The surface our binder covered was a patch of strands and loops on a lipoyl-binding domain-containing protein from Cetobacterium. It offered three isoleucines, a valine and a tyrosine, with an arginine and an aspartate supplying charge. Nothing here was measured: every structure and outcome was predicted.

Here is the target: MKKESFNIEDLIKILDKNKLTEINYEEPNFKITIKKPLEVASQKSVEKIMPKIEKEVKVNTKEILSNSIGRFFYKTSSGDDIISVGDQIKVGQDIGYITTIGVKNHVKATVSGEIEEICLENGGIADYGKVLLKVKSN

And here is the starting binder, a nanobody: QVQLVESGGGLVQAGGSLRLSCAASGFTLSNEIMAWFRRAPGKEREFVAAINYRTDGTNYTDSVKGRFTISRDHAKNTVSLQMNSLRPEDTAVYYCATENTYTDKSYWGQGTRVTVSA

Folding the sequences together gives this model.
Amino acid sequence: MKKESFNIEDLIKILDKNKLTEINYEEPNFKITIKKPLEVASQKSVEKIMPKIEKEVKVNTKEILSNSIGRFFYKTSSGDDIISVGDQIKVGQDIGYITTIGVKNHVKATVSGEIEEICLENGGIADYGKVLLKVKSN
Amino acid sequence: QVQLVESGGGLVQAGGSLRLSCAASGFTLSNEIMAWFRRAPGKEREFVAAINYRTDGTNYTDSVKGRFTISRDHAKNTVSLQMNSLRPEDTAVYYCATENTYTDKSYWGQGTRVTVSA
């Protein structure tokens, strides 16, 4: 008789017992992965917890920070986007503006790359040094 | 009615200090950005300092960093600008201003005059 079928059942129990949504092994695996939706997803997967993959992604991401305090706008007054997620930007490019009591200060890109995330809503308040954009470097 | 009143201006010798105060009435400064601007004779109004009243985050124009300090007093519903090591080029009318969180409408005080003599 084969052990494989028995082993598989044991693995399923382990998944259930540990409340894993993805056995990140997932996958790779054969490893595959048994992927399942975890609010706290796996991978490792899970376990491994994880560290690394996230760091590697973070290493490739640069940030553009606020140089003033006020409301950040990345849409024009008519509602047209000045920038959007996915846009390619270059150092020095105008990416929006921050108003301090109605006085505009233009925000210029300090890195080149593709915008991955706009970190606050249009018109949101930014303190000095708040992350405005996350950019994937070229 | 929203009203901002500045006080504390006056004549001072270079190297001296003044403390400006801005009292708000008609609303409570709790979630607002408050700023000081100034207008020197013959020049346009320029930004001096700002504070996020909720977080205490601050920002200053370069020419006043290290000399001016903006601060808040919730109990008095005021924002202050401590001005140290004053120079003749700091001579201006100083205005406080805020923006209403709900309407995005800005409000400005009447201004207080600061004169720094050589």

I number each chain sequentially, without an antibody scheme, and residues are the binder's unless I assign them to the target. At the start, framework residues Phe37 and Trp108 lay against target Ile101. Of the three binding loops, CDR1 rested Ile33 on the patch, CDR2 hydrogen-bonded to target Asp127, and CDR3 formed salt bridges with target Arg71. Each candidate was made from the best design so far, which I call the parent.

## Candidate 1: positions 59 and 99

We began with two swaps, Asn59 to Phe and Glu99 to Trp. Asn59 had rested on target Ile69, and Glu99 had formed a salt bridge with target Arg71. Benchmarked against the parent, this candidate ranked far lower for predicted binding. It could not be placed reliably on the target. Trading a charge partner for a bulky ring was a plausible cause, though that swap was never tried alone.

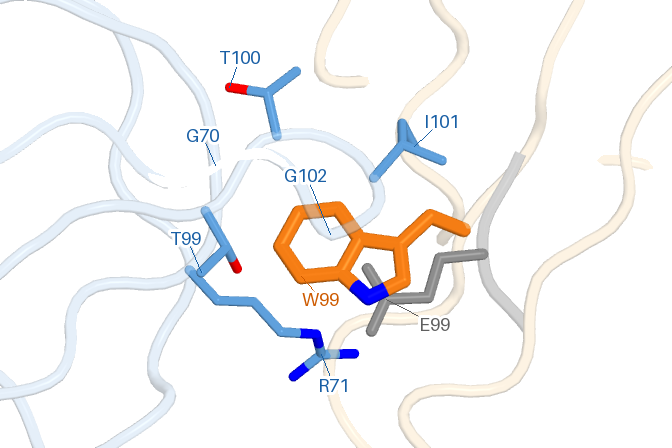
Glu99 to Trp, laid onto the parent's pose near target Arg71 and Ile101, with the old side chain gray, the new one orange and target residues blue. Only one of the repeated predictions is pictured each time, with dashes for its possible hydrogen bonds; only those that persist from model to model count as bonds in the text.

## Candidate 2: positions 98 and 101

In CDR3 came Thr98 to Leu and Thr101 to Gln, where the threonines had grazed target Ile101 and Arg71, respectively. The change seemed to do little to computed binding. Leu98 stayed marginal, while Gln101 met target Ile125 and made a backbone hydrogen bond to target Arg71. Those added contacts brought no evident reward.

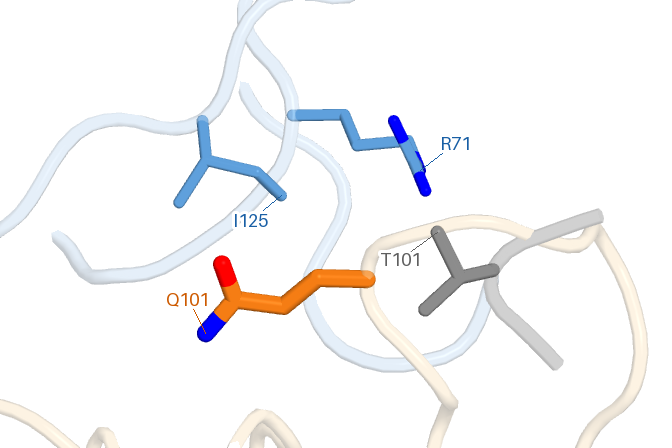
Thr101 to Gln, with target Arg71 and Ile125.

## Candidate 3: positions 55 and 106

Next were Thr55 to Lys and Ser106 to Tyr. Thr55 had hydrogen-bonded to target Asp127, and Ser106 had brushed target Ile101. My guess, from the prediction, is that the pair weakened binding. Tyr106 settled against target Ile101 and Gly102, but Lys55 hardly reached the aspartate. Losing a short, well-placed hydrogen bond probably cost more than an opposite charge could repay.

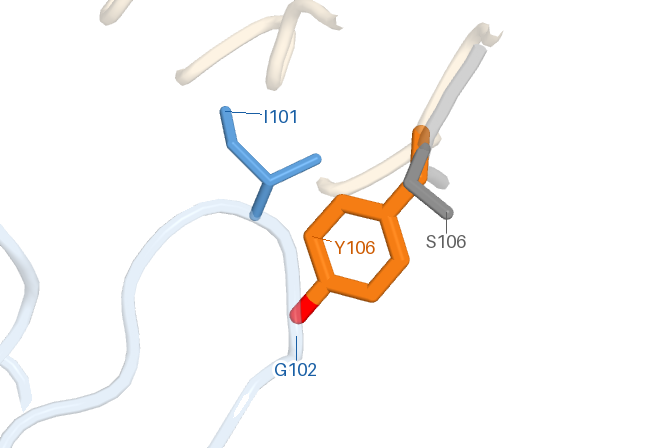
Ser106 to Tyr beside target Ile101 and Gly102, with the parent laid onto the new pose.

## Candidate 4: positions 97 and 106

Ala97 to Leu and Ser106 to Asp altered two CDR3 residues at the fringe of target Ile101. Together they seemed to diminish predicted affinity. Leu97 pressed on that isoleucine, but Trp108 lost its hold there, Asp106 found no steady partner, and Asp104 lost its salt bridge to target Arg71. Either crowding or an acid beside a hydrophobic surface could have been responsible.

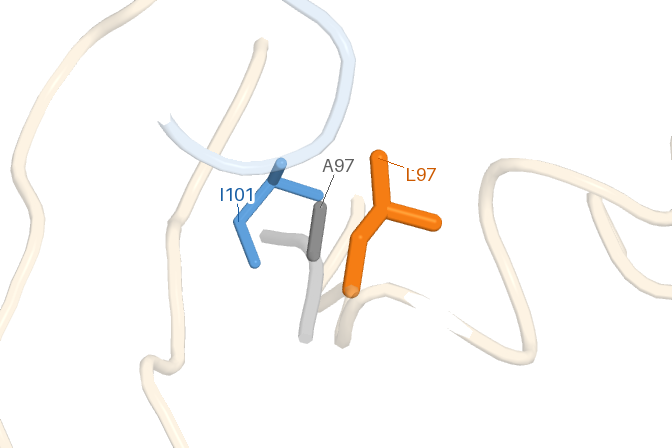
Ala97 to Leu, with target Ile101.

## Candidate 5: position 106

Then came a single swap, Ser106 to Lys, again where serine had only skimmed target Ile101. With this modification, predicted affinity rose, and the candidate became the parent. Lys106 lay along target Ile101 and Gly102. Ala35 also met that isoleucine, Glu99 hydrogen-bonded to its backbone, and Asn59 reached target Tyr128. Lysine's long hydrocarbon stem probably covered surface that serine was too short to reach.

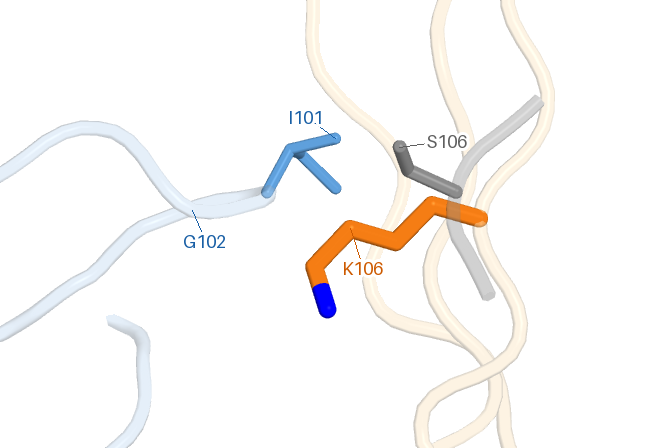
Ser106 to Lys beside target Ile101 and Gly102, with the earlier binder laid onto the new pose.

## Candidate 6: positions 30 and 58

Ser30 to Arg changed a CDR1 residue with no stable target contact, and Thr58 to Phe a CDR2 residue just grazing target Ile69 and Tyr128. Against the parent, this candidate ranked about equally for predicted binding. Neither larger side chain engaged the target any further, which likely explained the tie.

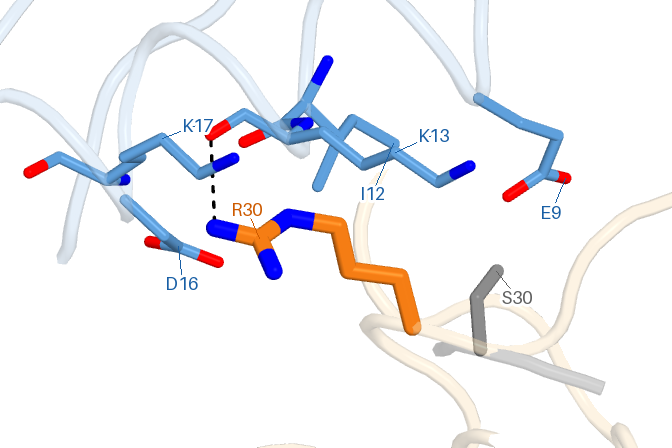
Ser30 to Arg, with target Glu9, Ile12, Lys13, Asp16 and Lys17.

## Candidate 7: position 98

Thr98 to Val replaced a hydroxyl with a methyl at the edge of target Ile101. The change seemed to do next to nothing for modelled binding. Valine made the same glancing contact, suggesting that the interface had little use for the hydroxyl.

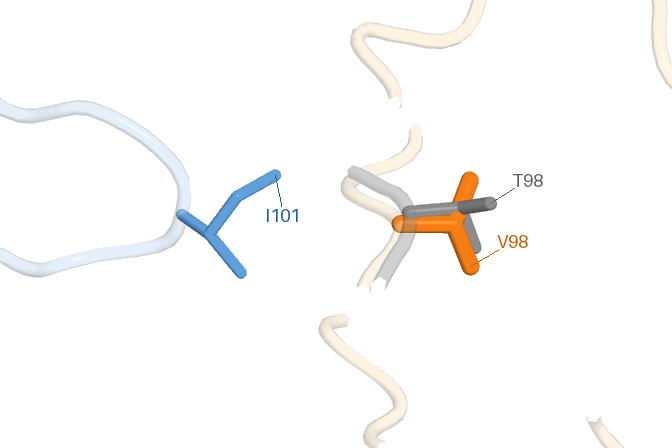
Thr98 to Val, with target Ile101.

## Candidate 8: positions 54 and 59

In CDR2, Arg54 to Ala accompanied Asn59 to Phe. Arg54 had no regular partner, while Asn59 sat on target Ile69 and Tyr128. My reading of the prediction is that binding was essentially unchanged. Phe59 spread onto target Asn67 and Ser68 as well, while Ile33 left target Gly70. Since the ring was tolerated here, suspicion for the first candidate fell more heavily on Trp99.

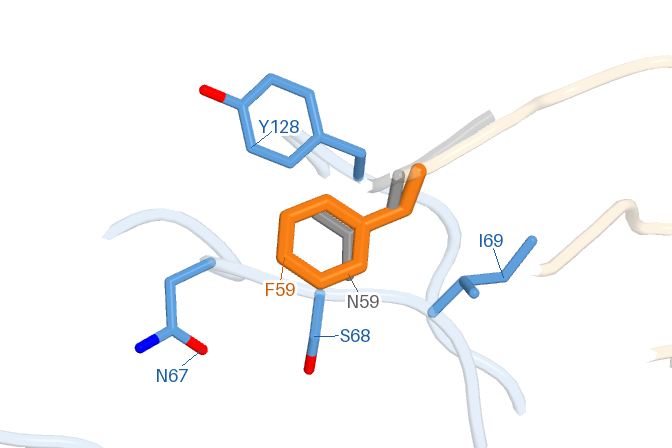
Asn59 to Phe, with target Asn67, Ser68, Ile69 and Tyr128.

## Candidate 9: positions 104 and 106

Back in CDR3, we had Asp104 to Gly and Lys106 to Asp. Asp104 had paired with target Arg71, and Lys106 had covered target Ile101 and Gly102. The swaps appeared to reduce computed affinity. That salt bridge vanished, Asp106 kept only the isoleucine, and both Glu99 and Thr101 lost hydrogen bonds to the target. The loop's grip may have loosened through either swap or both.

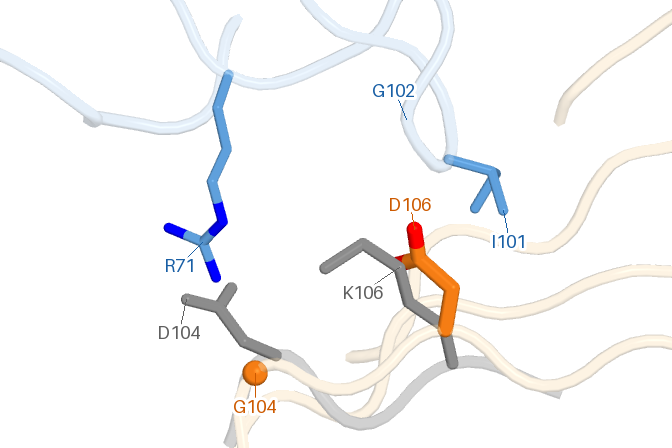
Lys106 to Asp and Asp104 to Gly, with target Arg71, Ile101 and Gly102.

## Candidate 10: positions 57 and 58

Gly57 to Ser and Thr58 to Val changed neighbours in CDR2. Both had lightly touched target Ile69, and Thr58 target Tyr128 too. Through these swaps, predicted affinity climbed, and both were carried forward. Ser57 nestled against target Asp127 and hydrogen-bonded to the backbone of target Tyr128, while Val58 stayed peripheral. The small hydroxyl looked the likelier contributor, although this pair could not settle that.

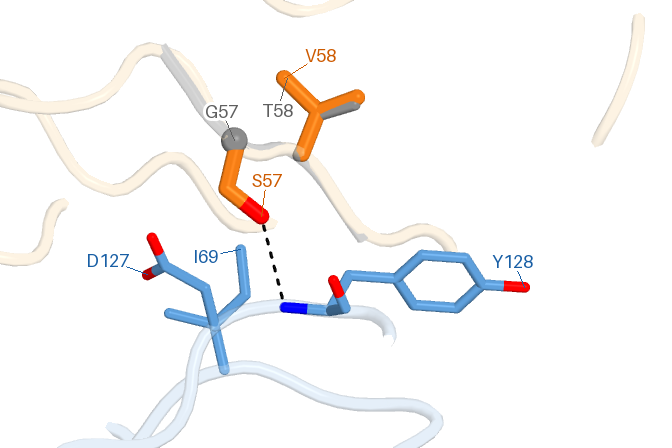
Gly57 to Ser and Thr58 to Val, with target Ile69, Asp127 and Tyr128.

## Candidate 11: position 56

Asp56 to Gly removed a CDR2 side chain that had no lasting contact with the target. Set beside the parent, it ranked roughly level for predicted binding. Glycine found no partner either, so the acid was apparently dispensable, despite sitting between two hydrogen-bonding residues.

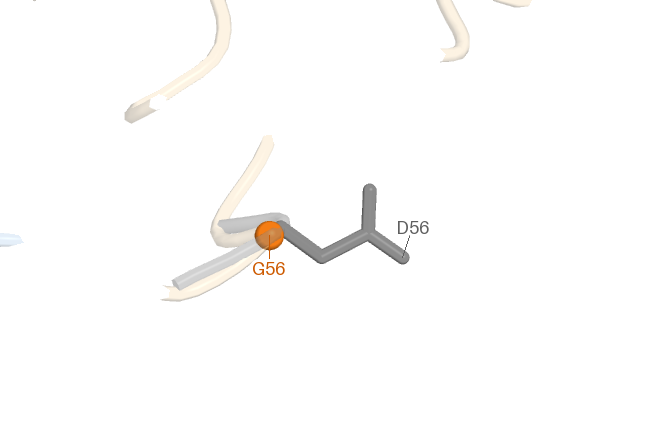
Asp56 to Gly, with no target residue near enough to draw.

## Candidate 12: positions 98 and 101

Thr98 to Asp and Thr101 to Asp put two more acids into CDR3. Thr98 had skirted target Ile101; Thr101 had leaned on target Ile125 and made a backbone hydrogen bond to target Arg71. The change seemed to hurt predicted binding badly. Asp98 remained marginal, while Asp101 kept the bond and added a salt bridge to the arginine, but left target Ile125. The contacts hardly explained so large a drop. Perhaps the acids repelled Glu99 and Asp104, or were costly to strip of water.

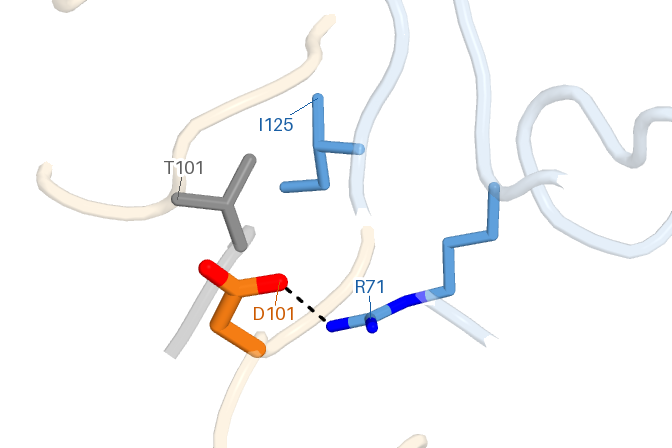
Thr101 to Asp, with target Arg71 and Ile125.

## Candidate 13: positions 97 and 101

Ala97 to Gly came with Thr101 to Phe. In this parent, Ala97 sat against target Ile101, and Thr101 engaged target Arg71 and Ile125. My guess from the modelling is that binding stayed much the same. Gly97 and Phe37 eased off target Ile101, but Phe101 preserved both of threonine's contacts, and Asn100 gained a backbone hydrogen bond to target Arg71. Gains and losses may have cancelled.

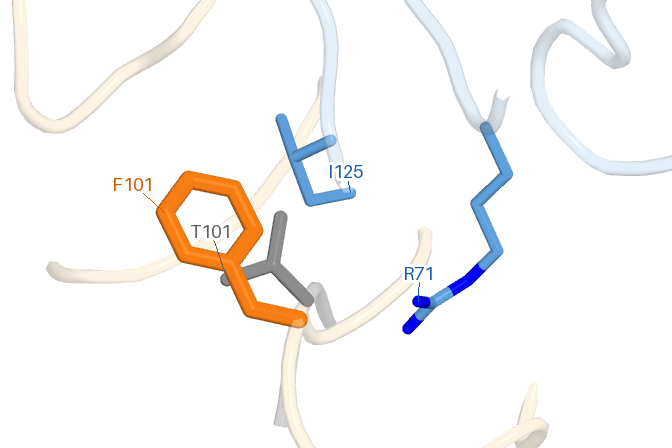
Thr101 to Phe, with target Arg71 and Ile125.

## Candidate 14: positions 34 and 106

Here the swaps were Met34 to Val and Lys106 to Ile. Met34, in CDR1, had no steady target contact, while Lys106 rested on target Ile101. The pair seemed to enhance predicted affinity, and this became the parent. Ile106 held the same partner, although Ile33 slipped off it and Glu99 lost its salt bridge to target Arg71. A branched hydrocarbon may have suited the target's isoleucine better, but Val34 could have helped indirectly.

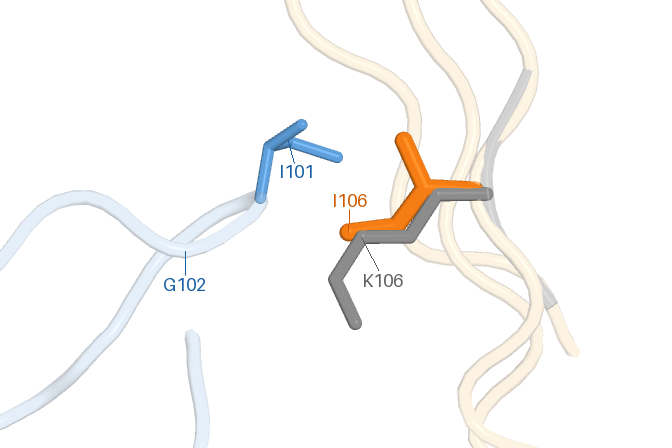
Lys106 to Ile beside target Ile101 and Gly102, with the earlier binder laid onto the new pose.

## Candidate 15: position 57

Ser57 to Glu replaced the residue that touched target Asp127 and bonded to the backbone of target Tyr128. Through this one swap, predicted affinity fell steeply. Glu57 stayed against the aspartate without the hydrogen bond, and Thr55 lost its packing there, though Glu99 regained its salt bridge. The likely trouble was a missing donor, compounded by two negative charges side by side.

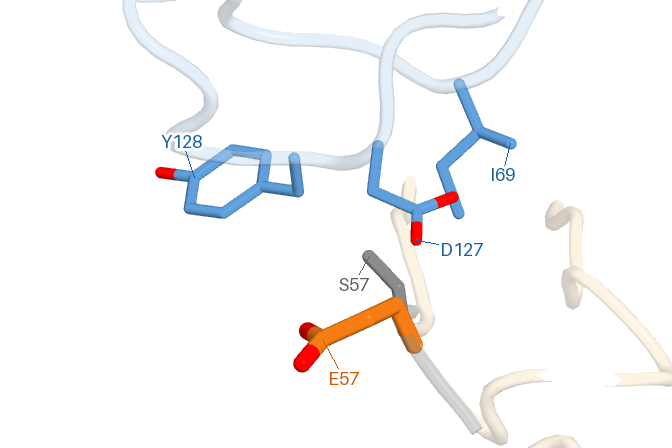
Ser57 to Glu, with target Ile69, Asp127 and Tyr128.

## Candidate 16: positions 31 and 59

Asn31 to Gln was paired with Asn59 to Leu. Asn31 had no consistent partner, whereas Asn59 lay across target Ser68, Ile69 and Tyr128. Compared with the parent, the candidate ranked lower for predicted binding. Gln31 stayed unengaged and Leu59 touched the same residues, so the contacts left this loss unexplained.

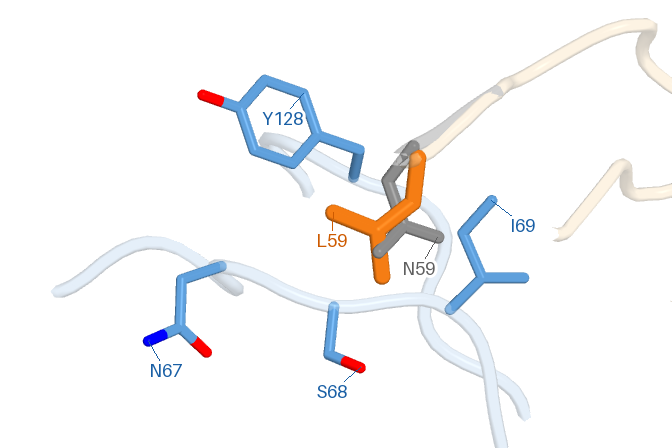
Asn59 to Leu beside target Asn67, Ser68, Ile69 and Tyr128, with the parent laid onto the new pose.

## Candidate 17: positions 59 and 102

Asn59 to Gly came with Tyr102 to Arg. Asn59 had covered target Ser68, Ile69 and Tyr128, and Tyr102 had just reached target Arg71. The change seemed to hurt modelled binding. Gly59 kept only a faint touch on target Ile69, and Arg102 had no stable contact. Lost packing, or repulsion between the arginines, could account for it.

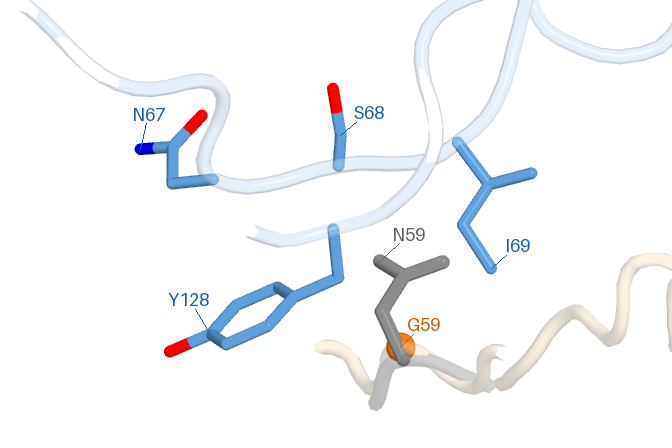
Asn59 to Gly, with target Asn67, Ser68, Ile69 and Tyr128.

## Candidate 18: position 58

Val58 to Gln put a polar side chain where valine had brushed target Ile69 and Tyr128. I take the prediction to mean that binding scarcely moved. Gln58 was equally peripheral, which supported the idea that Ser57 mattered more in their earlier pairing.

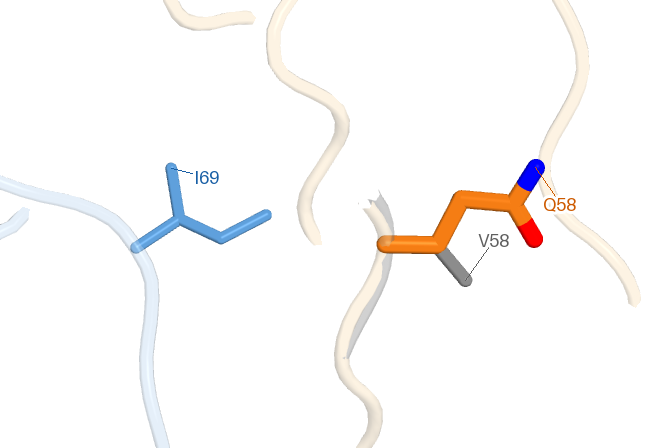
Val58 to Gln, with target Ile69.

## What the predictions favored

The best design was candidate 14, which ranked far above the start for predicted binding and had a confidently modelled interface. It carried Met34 to Val, Gly57 to Ser, Thr58 to Val and Ser106 to Ile, the last by way of lysine.

Here is its sequence: QVQLVESGGGLVQAGGSLRLSCAASGFTLSNEIVAWFRRAPGKEREFVAAINYRTDSVNYTDSVKGRFTISRDHAKNTVSLQMNSLRPEDTAVYYCATENTYTDKIYWGQGTRVTVSA

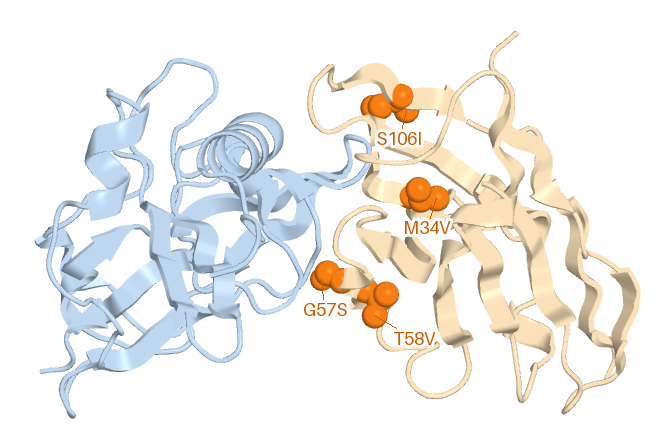
The final complex, with the target pale blue, the binder pale orange and side chains that differ from the start as orange spheres.

So what did this target want? Around target Ile101, the predictions favored a largely hydrophobic cradle of Ala35, Phe37, Ala97 and Trp108, completed by a side chain with hydrocarbon reach at 106, such as isoleucine, while Glu99 bonded to the target's backbone. At target Arg71, they favored Asp104 as a charge partner, with an uncharged residue at 101 lying on target Ile125. Around target Asp127 and Tyr128, they favored compact hydrogen-bond donors, namely Asn52, Thr55 and Ser57, with asparagine alongside at 59, where phenylalanine was also tolerated.

Positions 30, 54, 56 and 58 accepted the swaps tried. The clearest thing to avoid was glutamate at 57. On the weaker evidence of paired swaps, the predictions also discouraged lysine at 55, leucine or glycine at 59, bulk at 97 or 99, and extra acids at 98, 101 or 106.